User: The target is a helix-turn-helix transcriptional regulator from Cohnella.

Target sequence: MPATDREIDGAAECQSAIEEVLEVIGGKWSFLVIAHLKGSPVRFNELKRRIAGISTQSLAVFLRQLERSGIVRREVFPTLPVTVEYSLTEKGMDYAGLIEAIRRCGIKWRGGAQ

Starting antibody Fv: VH: DVQLQESGPSLVKPSQTLSLTCSVTGDSITNGFWSWIRKFPGNRLEYMGFVLEEGDTYYNPSLKSRISITRDTSKNQYYLDLNSVTTEDTATYYCANDFLDYWGQGTLVTVSA VL: DIVLTQSPATLSVTPGNSVSLSCRASQSVSKSLHWYQQKSHESPRLLIKYASKLASGIPSRFSGSGSGTDFTLSINSVETEDFGMYFCQQGYDGPFTFGGGTKLEIK

Co-folded model of the target and the binder:
């Protein structure tokens, strides 16, 4: 990647990319939903059980938002009745890593700096 | 593109069950969740609830004891049943998708003796 | 439930002028505030999603702003097809709720 192309586009593209990420992870439940999807694929009601206090409406909304953003993969299986599973995409795994870094940073500085 | 269309009776008597069908084309109802909304005389909108792909539901607490939302994936349709209606349930009923960016045309249901 | 209060209830405007419509939430909804237009005998149409993002196919004369509890829909140079009802809707928490609407009418 040429250094000059990155430098020309850098400030505006960087700010836009950061804002996109912050909008996703700044959602009320987005942290917890992404964090609980890091493992094996999971069905809706199991994910709801893993996230204390989340309502069906909130979970449905955040999963669908994350799916449309390319963070969550939704797979439909032709069972009787139909089975649906949720997991993270490659982009979603990057977001999960970012969330873990934010969590670690927050814990590290909680007692000493504001 | 996604199209939704409500169908059902336009007149229901008090104490009966209001039953509506939403037919969806251009998308599978196993994708996301699918909503019912109503608009009362005087332009007040109320979100009624939704059904998820596996049949799980969410109902507005104001309606929880009276509302049932179901679906039939083979017909790509989902349904509203509202029990024990009164004249206060007179409204235009809409079906819509999850983020309310696609709406049906709406159907006026009048509840009267 | 999160109450959305829209003002004014009615707004009269001459085509070509600009207007702003207000929506105030009873508690923070962050940016989960959406705007709809509904003309007579039509279904609601999504205009603005997440406070400021223009929905697909919506003219750029529409814009939205705000976060938390105070939100504004702006229409630059109102056109005759813009008259009708405007609703805000929150998708943040609890049941989705709608504002009471603002009627935009010709002056």
């Amino acid at each position: 990647m040429p250094a000059t192309d990155r430098e020309i586009d850098g400030a505006a593209e960087c700010q836009s990319a950061i804002e996109e990420v912050l909008e996703v992870i700044g959602g009320k439940w987005s942290f917890l939903v992404i964090a609980h999807l890091k493992g094996s694929p999971v069905r809706f009601n199991e994910l709801k059980r893993r996230i204390a206090g989340i309502s069906t409406q909130s979970l449905a909304v955040f999963l669908r938002q994350l799916e449309r953003s390319g963070i969550v993969r939704r797979e439909v299986f032709p069972t009787l009745p139909v089975t649906v599973e949720y997991s993270l995409t490659e982009k979603g795994m990057d977001y999960a890593g970012l969330i873990e870094a934010i969590r670690r940073c927050g814990i590290k500085w909680r007692g000493g700096a504001q | 593109d996604v199209q939704l269309q409500e169908s059902g009776p336009s007149l229901v008597k008090p104490s009966q069950t209001l039953s509506l069908t939403c037919s969806v084309t251009g998308d599978s109802i196993t994708n996301g969740f699918w909503s019912w909304i109503r608009k009362f005389p005087g332009n007040r909108l109320e979100y009624m609830g939704f059904v998820l792909e596996e049949g799980d539901t969410y109902y507005n607490p104001s309606l929880k004891s009276r509302i049932s939302i179901t679906r039939d994936t083979s017909k790509n349709q989902y349904y509203l049943d509202l029990n024990s209606v009164t004249t206060e349930d007179t409204a235009t009923y809409y079906c819509a998708n999850d983020f309310l960016d696609y709406w049906g045309q709406g159907t006026l249901v009048t509840v009267s003796a | 439930d999160i109450v959305l209060t829209q003002s004014p209830a009615t707004l009269s405007v001459t085509p070509g002028n600009s207007v702003s419509l207000s929506c105030r939430a009873s508690q923070s909804v962050s940016k989960s505030l959406h705007w709809y237009q509904q003309k007579s005998h039509e279904s609601p149409r999504l205009l603005i999603k997440y406070a400021s993002k223009l929905a697909s196919g919506i003219p750029s004369r529409f814009s939205g702003s705000g976060s938390g509890t105070d939100f504004t829909l702006s229409i630059n140079s109102v056109e005759t097809e813009d008259f009708g009802m405007y609703f805000c809707q929150q998708g943040y928490d609890g049941p989705f709720t709608f504002g009471g609407g603002t009627k935009l009418e010709i002056k």

Expert: All structures and binding outcomes here are computed predictions, not laboratory measurements.

User: Numbering each chain sequentially, what do heavy N31D and light F96L do together?

Expert: This variant is predicted to bind worse than its parent, the starting design. In the parent, heavy Asn31 hydrogen-bonds to target Arg74, and light Phe96 rests against target Gln57 and Val61. Leucine may cover that patch less well, but the variant has no reliable model, and neither swap can be blamed alone.

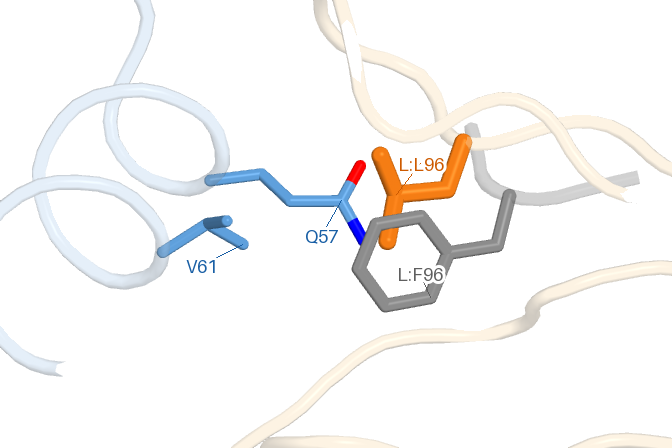
Light F96L beside target Gln57 and Val61, with the old side chain gray, the new one orange and target residues blue. The close-ups each come from a single predicted structure, whose polar contacts are dashed; only those that persist from model to model count as bonds in the text.

User: What about heavy F33Y with heavy L52Q?

Expert: The pair is predicted to diminish binding sharply. The parent's heavy Phe33 lies on target Ala60 and Val61, and heavy Leu52 on target Phe44. Polar groups plausibly suit these nonpolar surfaces poorly, though the new contacts are uncertain.

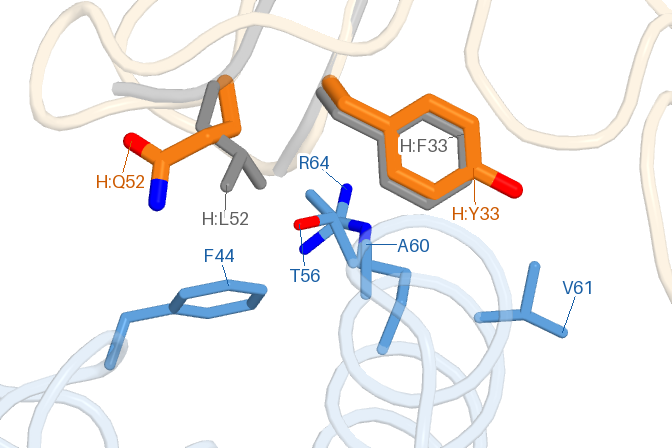
Heavy F33Y and L52Q with target Phe44, Ala60 and Val61.

User: And heavy F50I?

Expert: It is a poorer predicted binder. The heavy Phe50 ring spans target Thr56, Gln57 and Ala60 along a helix. A smaller, branched isoleucine may not match that flat coverage, although its placement is unresolved.

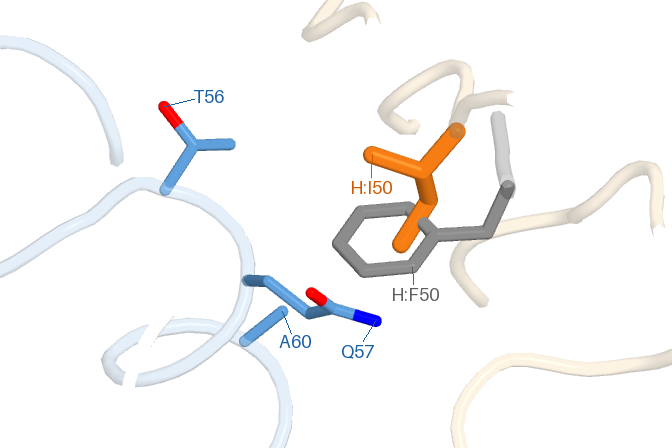
Heavy F50I next to target Thr56, Gln57 and Ala60.

User: How does heavy E54D fare?

Expert: It is predicted to bind worse. Heavy Glu54 forms a salt bridge with target Arg43, touches target Thr83 and Val84, and hydrogen-bonds to the latter's backbone. Aspartate keeps the charge but is one carbon shorter, so reach may matter. No dependable structure confirms this.

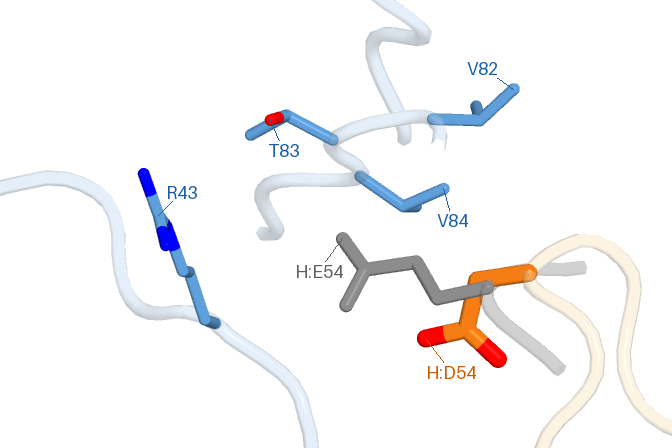
Heavy E54D near target Arg43, Thr83 and Val84.

User: What happens with light P95Y?

Expert: This swap is predicted to boost binding greatly, and the variant becomes the parent. Light Pro95 only grazes target Gln57, whereas tyrosine lies against it and hydrogen-bonds to target Ser55. The ring and hydroxyl probably use a surface that proline cannot reach. Contacts also shift elsewhere: heavy Phe33 gains target Arg64, heavy Glu54 bonds to target Arg74 and Tyr86, and heavy Asn31 loses its hydrogen bond.

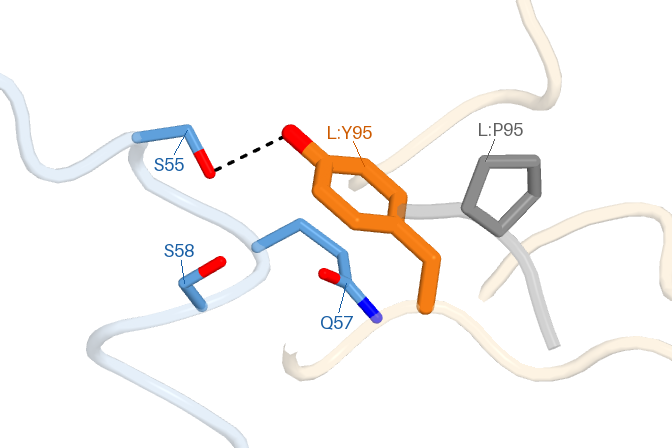
Light P95Y with target Ser55, Gln57 and Ser58, the old binder superimposed on the new pose.

User: From that parent, what does heavy F99W do?

Expert: It is predicted to bind far worse. Heavy Phe99 contacts target Val61, Arg64, Gln65 and Arg68, and tryptophan keeps all but Val61. Heavy Glu54 also loses target Tyr86. The larger ring may fit this helix face awkwardly.

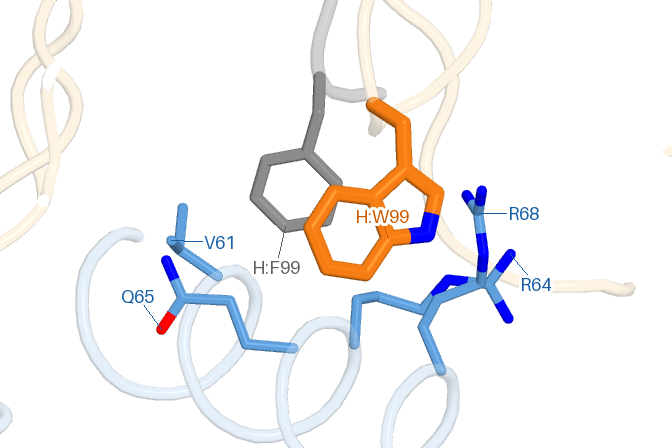
Heavy F99W against target Val61, Arg64, Gln65 and Arg68.

User: And heavy D98E?

Expert: The result is a much poorer predicted binder. Heavy Asp98 forms salt bridges with target Arg64 and Arg68. Glutamate cannot be placed with confidence, but since the charge is unchanged, its extra length may spoil that pairing.

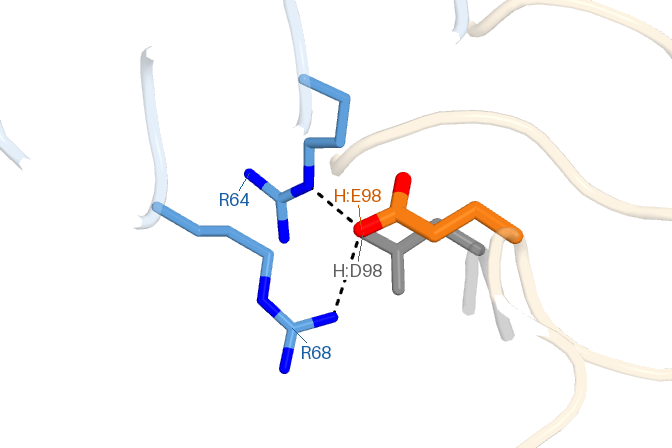
Heavy D98E with target Arg64 and Arg68.

User: What if heavy E54D is combined with light G94P?

Expert: Together they are predicted to diminish binding severely. In the parent, heavy Glu54 bonds to target Arg74 and Tyr86, while the light Gly94 backbone hydrogen-bonds to target Gln57. Aspartate shortens the reach, and proline restricts the backbone and removes its amide hydrogen. Either could matter, and the modelled complex is too uncertain to say.

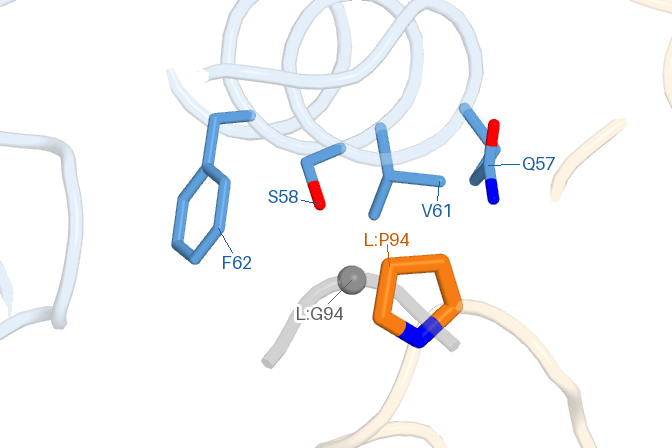
Light G94P near target Gln57, Ser58, Val61 and Phe62.

User: How about heavy F99L with light G91W?

Expert: This variant is predicted to bind better, and both swaps enter the parent. Heavy Leu99 keeps target Arg64, Gln65 and Arg68 but gives up Val61. Light Trp91 covers target Val61 and Gln65, where glycine makes no lasting contact. The smaller leucine may leave room for the new ring, though the swaps are not tested separately.

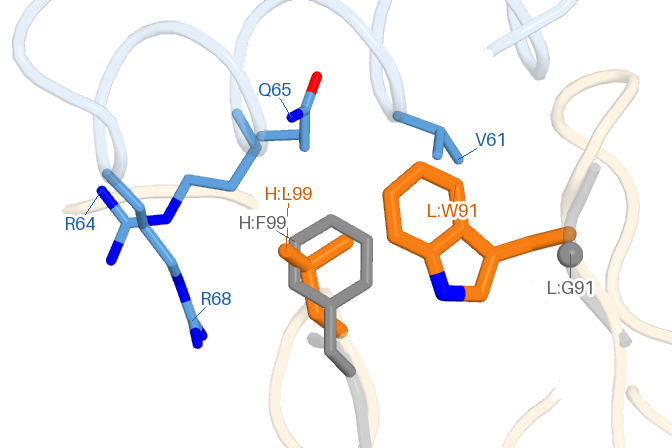
Heavy F99L and light G91W with target Val61, Arg64, Gln65 and Arg68.

User: What does light W91T do there?

Expert: It is predicted to bind much worse. Threonine hydrogen-bonds to target Gln65 but loses tryptophan's contact with target Val61, and light Tyr95 loses its bond to target Ser55. This suggests that a small polar group cannot replace the broad ring.

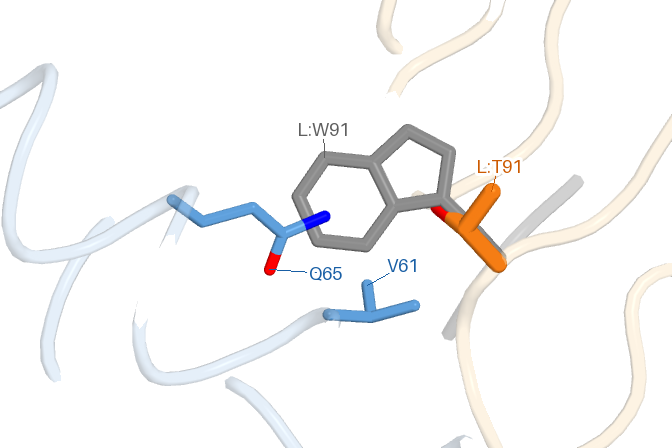
Light W91T beside target Val61 and Gln65.

User: And light G94V?

Expert: That gives a far poorer predicted binder. The backbone keeps its hydrogen bond to target Gln57 and adds one to target Ser58. However, light Tyr92 loses contacts with target Gly27 and the Lys28 backbone, and light Tyr50 leaves target Glu23. Along with the proline variant, this hints that the loop needs glycine's flexibility or small size.

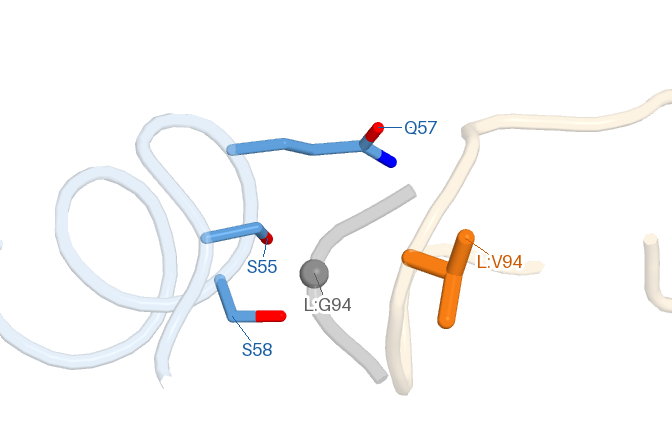
Light G94V with target Ser55, Gln57 and Ser58, the old binder overlaid on the new pose.

User: What about heavy E53L plus heavy D56V?

Expert: They are predicted to boost binding, and both carry forward. Heavy Glu53 pairs with target Arg74, whereas leucine settles against target Val76 and Val82. Heavy Asp56 hydrogen-bonds to target Asn45, whereas valine meets target Phe44. Heavy Glu54 switches its salt bridge from target Arg43 to Arg74. The pair seems to gain hydrophobic contact while leaving Arg74 a charged partner.

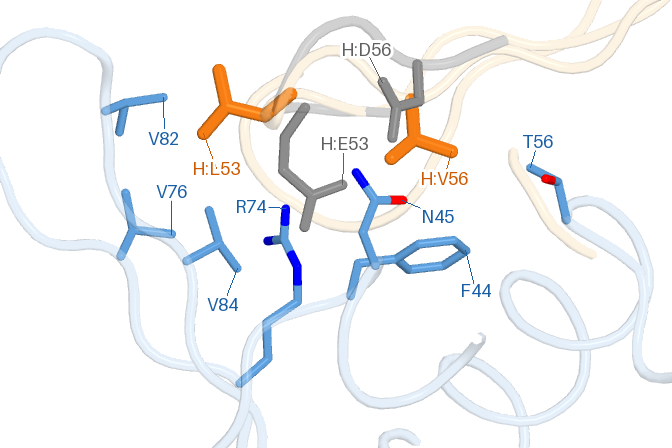
Heavy E53L and D56V among target Phe44, Asn45, Arg74, Val76 and Val82.

User: How do heavy G32Q and heavy L99Q compare with that parent?

Expert: The variant is predicted to bind worse. Heavy Gln32 leans on target Arg64, which glycine only brushes. Heavy Gln99 hydrogen-bonds to target Arg68 but loses leucine's contacts with target Arg64 and Gln65. That lost packing may outweigh the gains.

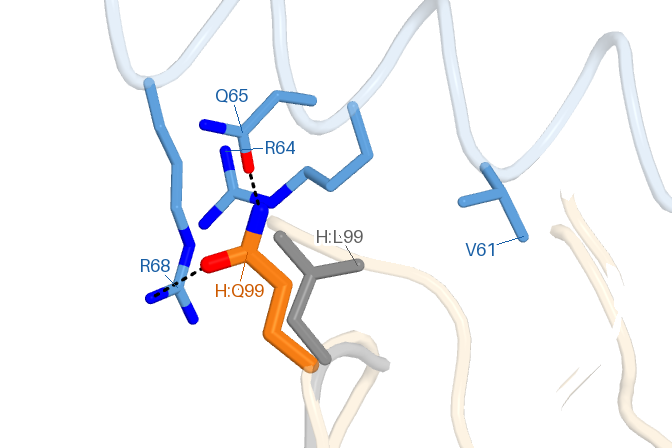
Heavy L99Q near target Val61, Arg64, Gln65 and Arg68.

User: And heavy L52Y with light W91K?

Expert: These swaps are predicted to diminish binding greatly. Heavy Tyr52 retains target Phe44, adds target Ala60 and hydrogen-bonds to target Tyr86. Light Lys91 hardly reaches the target, losing tryptophan's hold on Val61 and Gln65. The threonine variant makes that loss the likelier cause, without clearing the tyrosine.

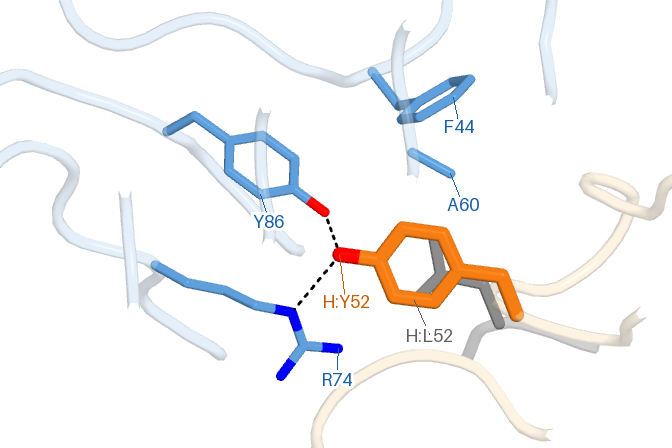
Heavy L52Y with target Phe44, Ala60, Arg74 and Tyr86.

User: What does light Y95H do?

Expert: It is predicted to bind about equally well, so the parent keeps tyrosine. Histidine preserves the contacts with target Ser55 and Gln57 and adds a hydrogen bond to target Ser58, while light Tyr50 and Trp91 lose theirs to target Gln65. Either polar ring seems to serve.

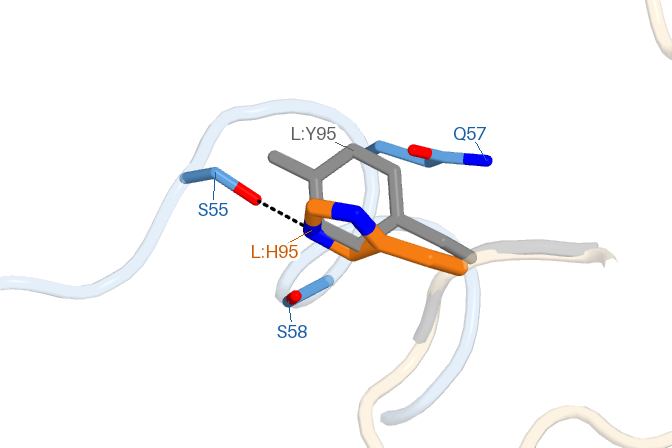
Light Y95H beside target Ser55, Gln57 and Ser58.

User: What about heavy L52D with heavy E54D?

Expert: This is a poorer predicted binder. Heavy Asp52 gains a salt bridge with target Arg74 but abandons target Phe44. Heavy Asp54 still touches target Val84, without glutamate's bonds to target Arg74 and Tyr86. Relocating the salt bridge apparently does not repay those losses.

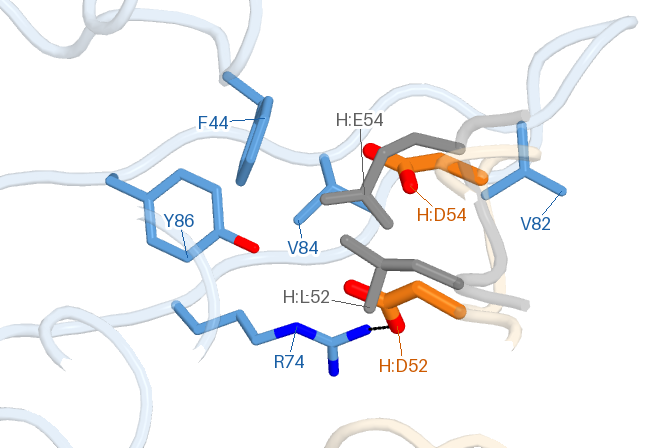
Heavy L52D and E54D with target Phe44, Arg74, Val84 and Tyr86.

User: And heavy T30W with heavy N31W?

Expert: The variant is predicted to bind worse. Heavy Trp30 keeps the backbone bond to target Arg74 and adds contact with target Val76, while heavy Trp31, like asparagine, only skims the surface. Light Tyr50 and Trp91 lose their hydrogen bonds to target Gln65, but the local contacts do not explain the decline.

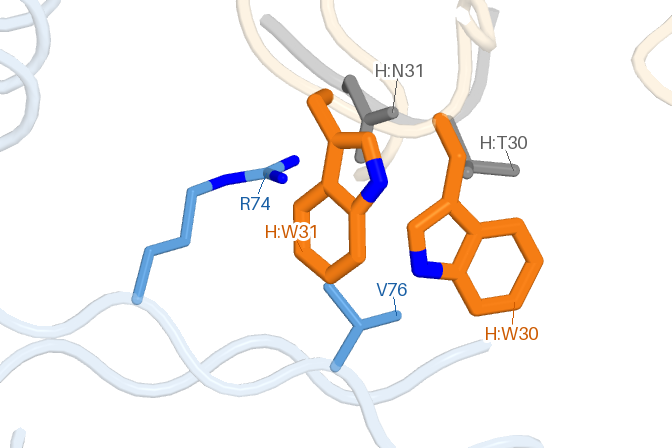
Heavy T30W and N31W near target Arg74 and Val76.

User: Which design is best overall?

Expert: The parent carrying heavy E53L, D56V and F99L with light G91W and P95Y. It is predicted to bind far better than the start, with a confidently modelled interface.

Its sequence: VH: DVQLQESGPSLVKPSQTLSLTCSVTGDSITNGFWSWIRKFPGNRLEYMGFVLLEGVTYYNPSLKSRISITRDTSKNQYYLDLNSVTTEDTATYYCANDLLDYWGQGTLVTVSA VL: DIVLTQSPATLSVTPGNSVSLSCRASQSVSKSLHWYQQKSHESPRLLIKYASKLASGIPSRFSGSGSGTDFTLSINSVETEDFGMYFCQQWYDGYFTFGGGTKLEIK

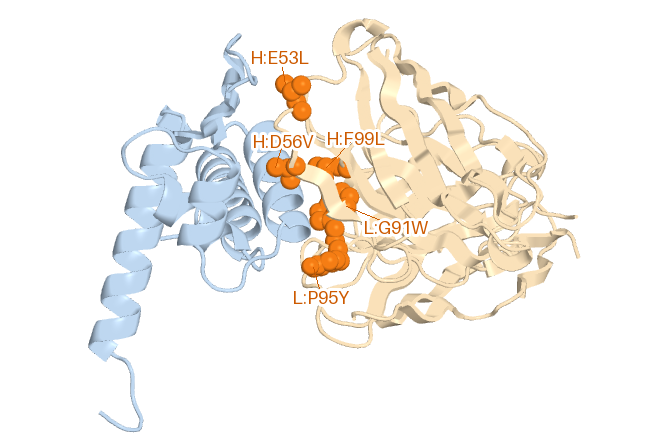
The whole final complex, with the target pale blue, the binder pale orange and side chains changed from the start as orange spheres.

User: What does this target want from a binder?

Expert: The predictions favor rings along the target helix from Gln57 to Gln65: phenylalanine at heavy 50 and probably heavy 33, tryptophan at light 91 paired with leucine at heavy 99, and tyrosine or histidine at light 95, reaching target Ser55. They favor acids of specific length, with heavy Asp98 for target Arg64 and Arg68, and heavy Glu54 for target Arg74 and Tyr86. Paired swaps suggest aliphatic side chains at heavy 52, 53 and 56 for target Phe44, Val76 and Val82.

The predictions argue against exchanging aspartate and glutamate at heavy 54 or 98, replacing light Gly94, placing tryptophan at heavy 99 or at heavy 30 and 31 together, and trading broad nonpolar contact for an isolated hydrogen bond.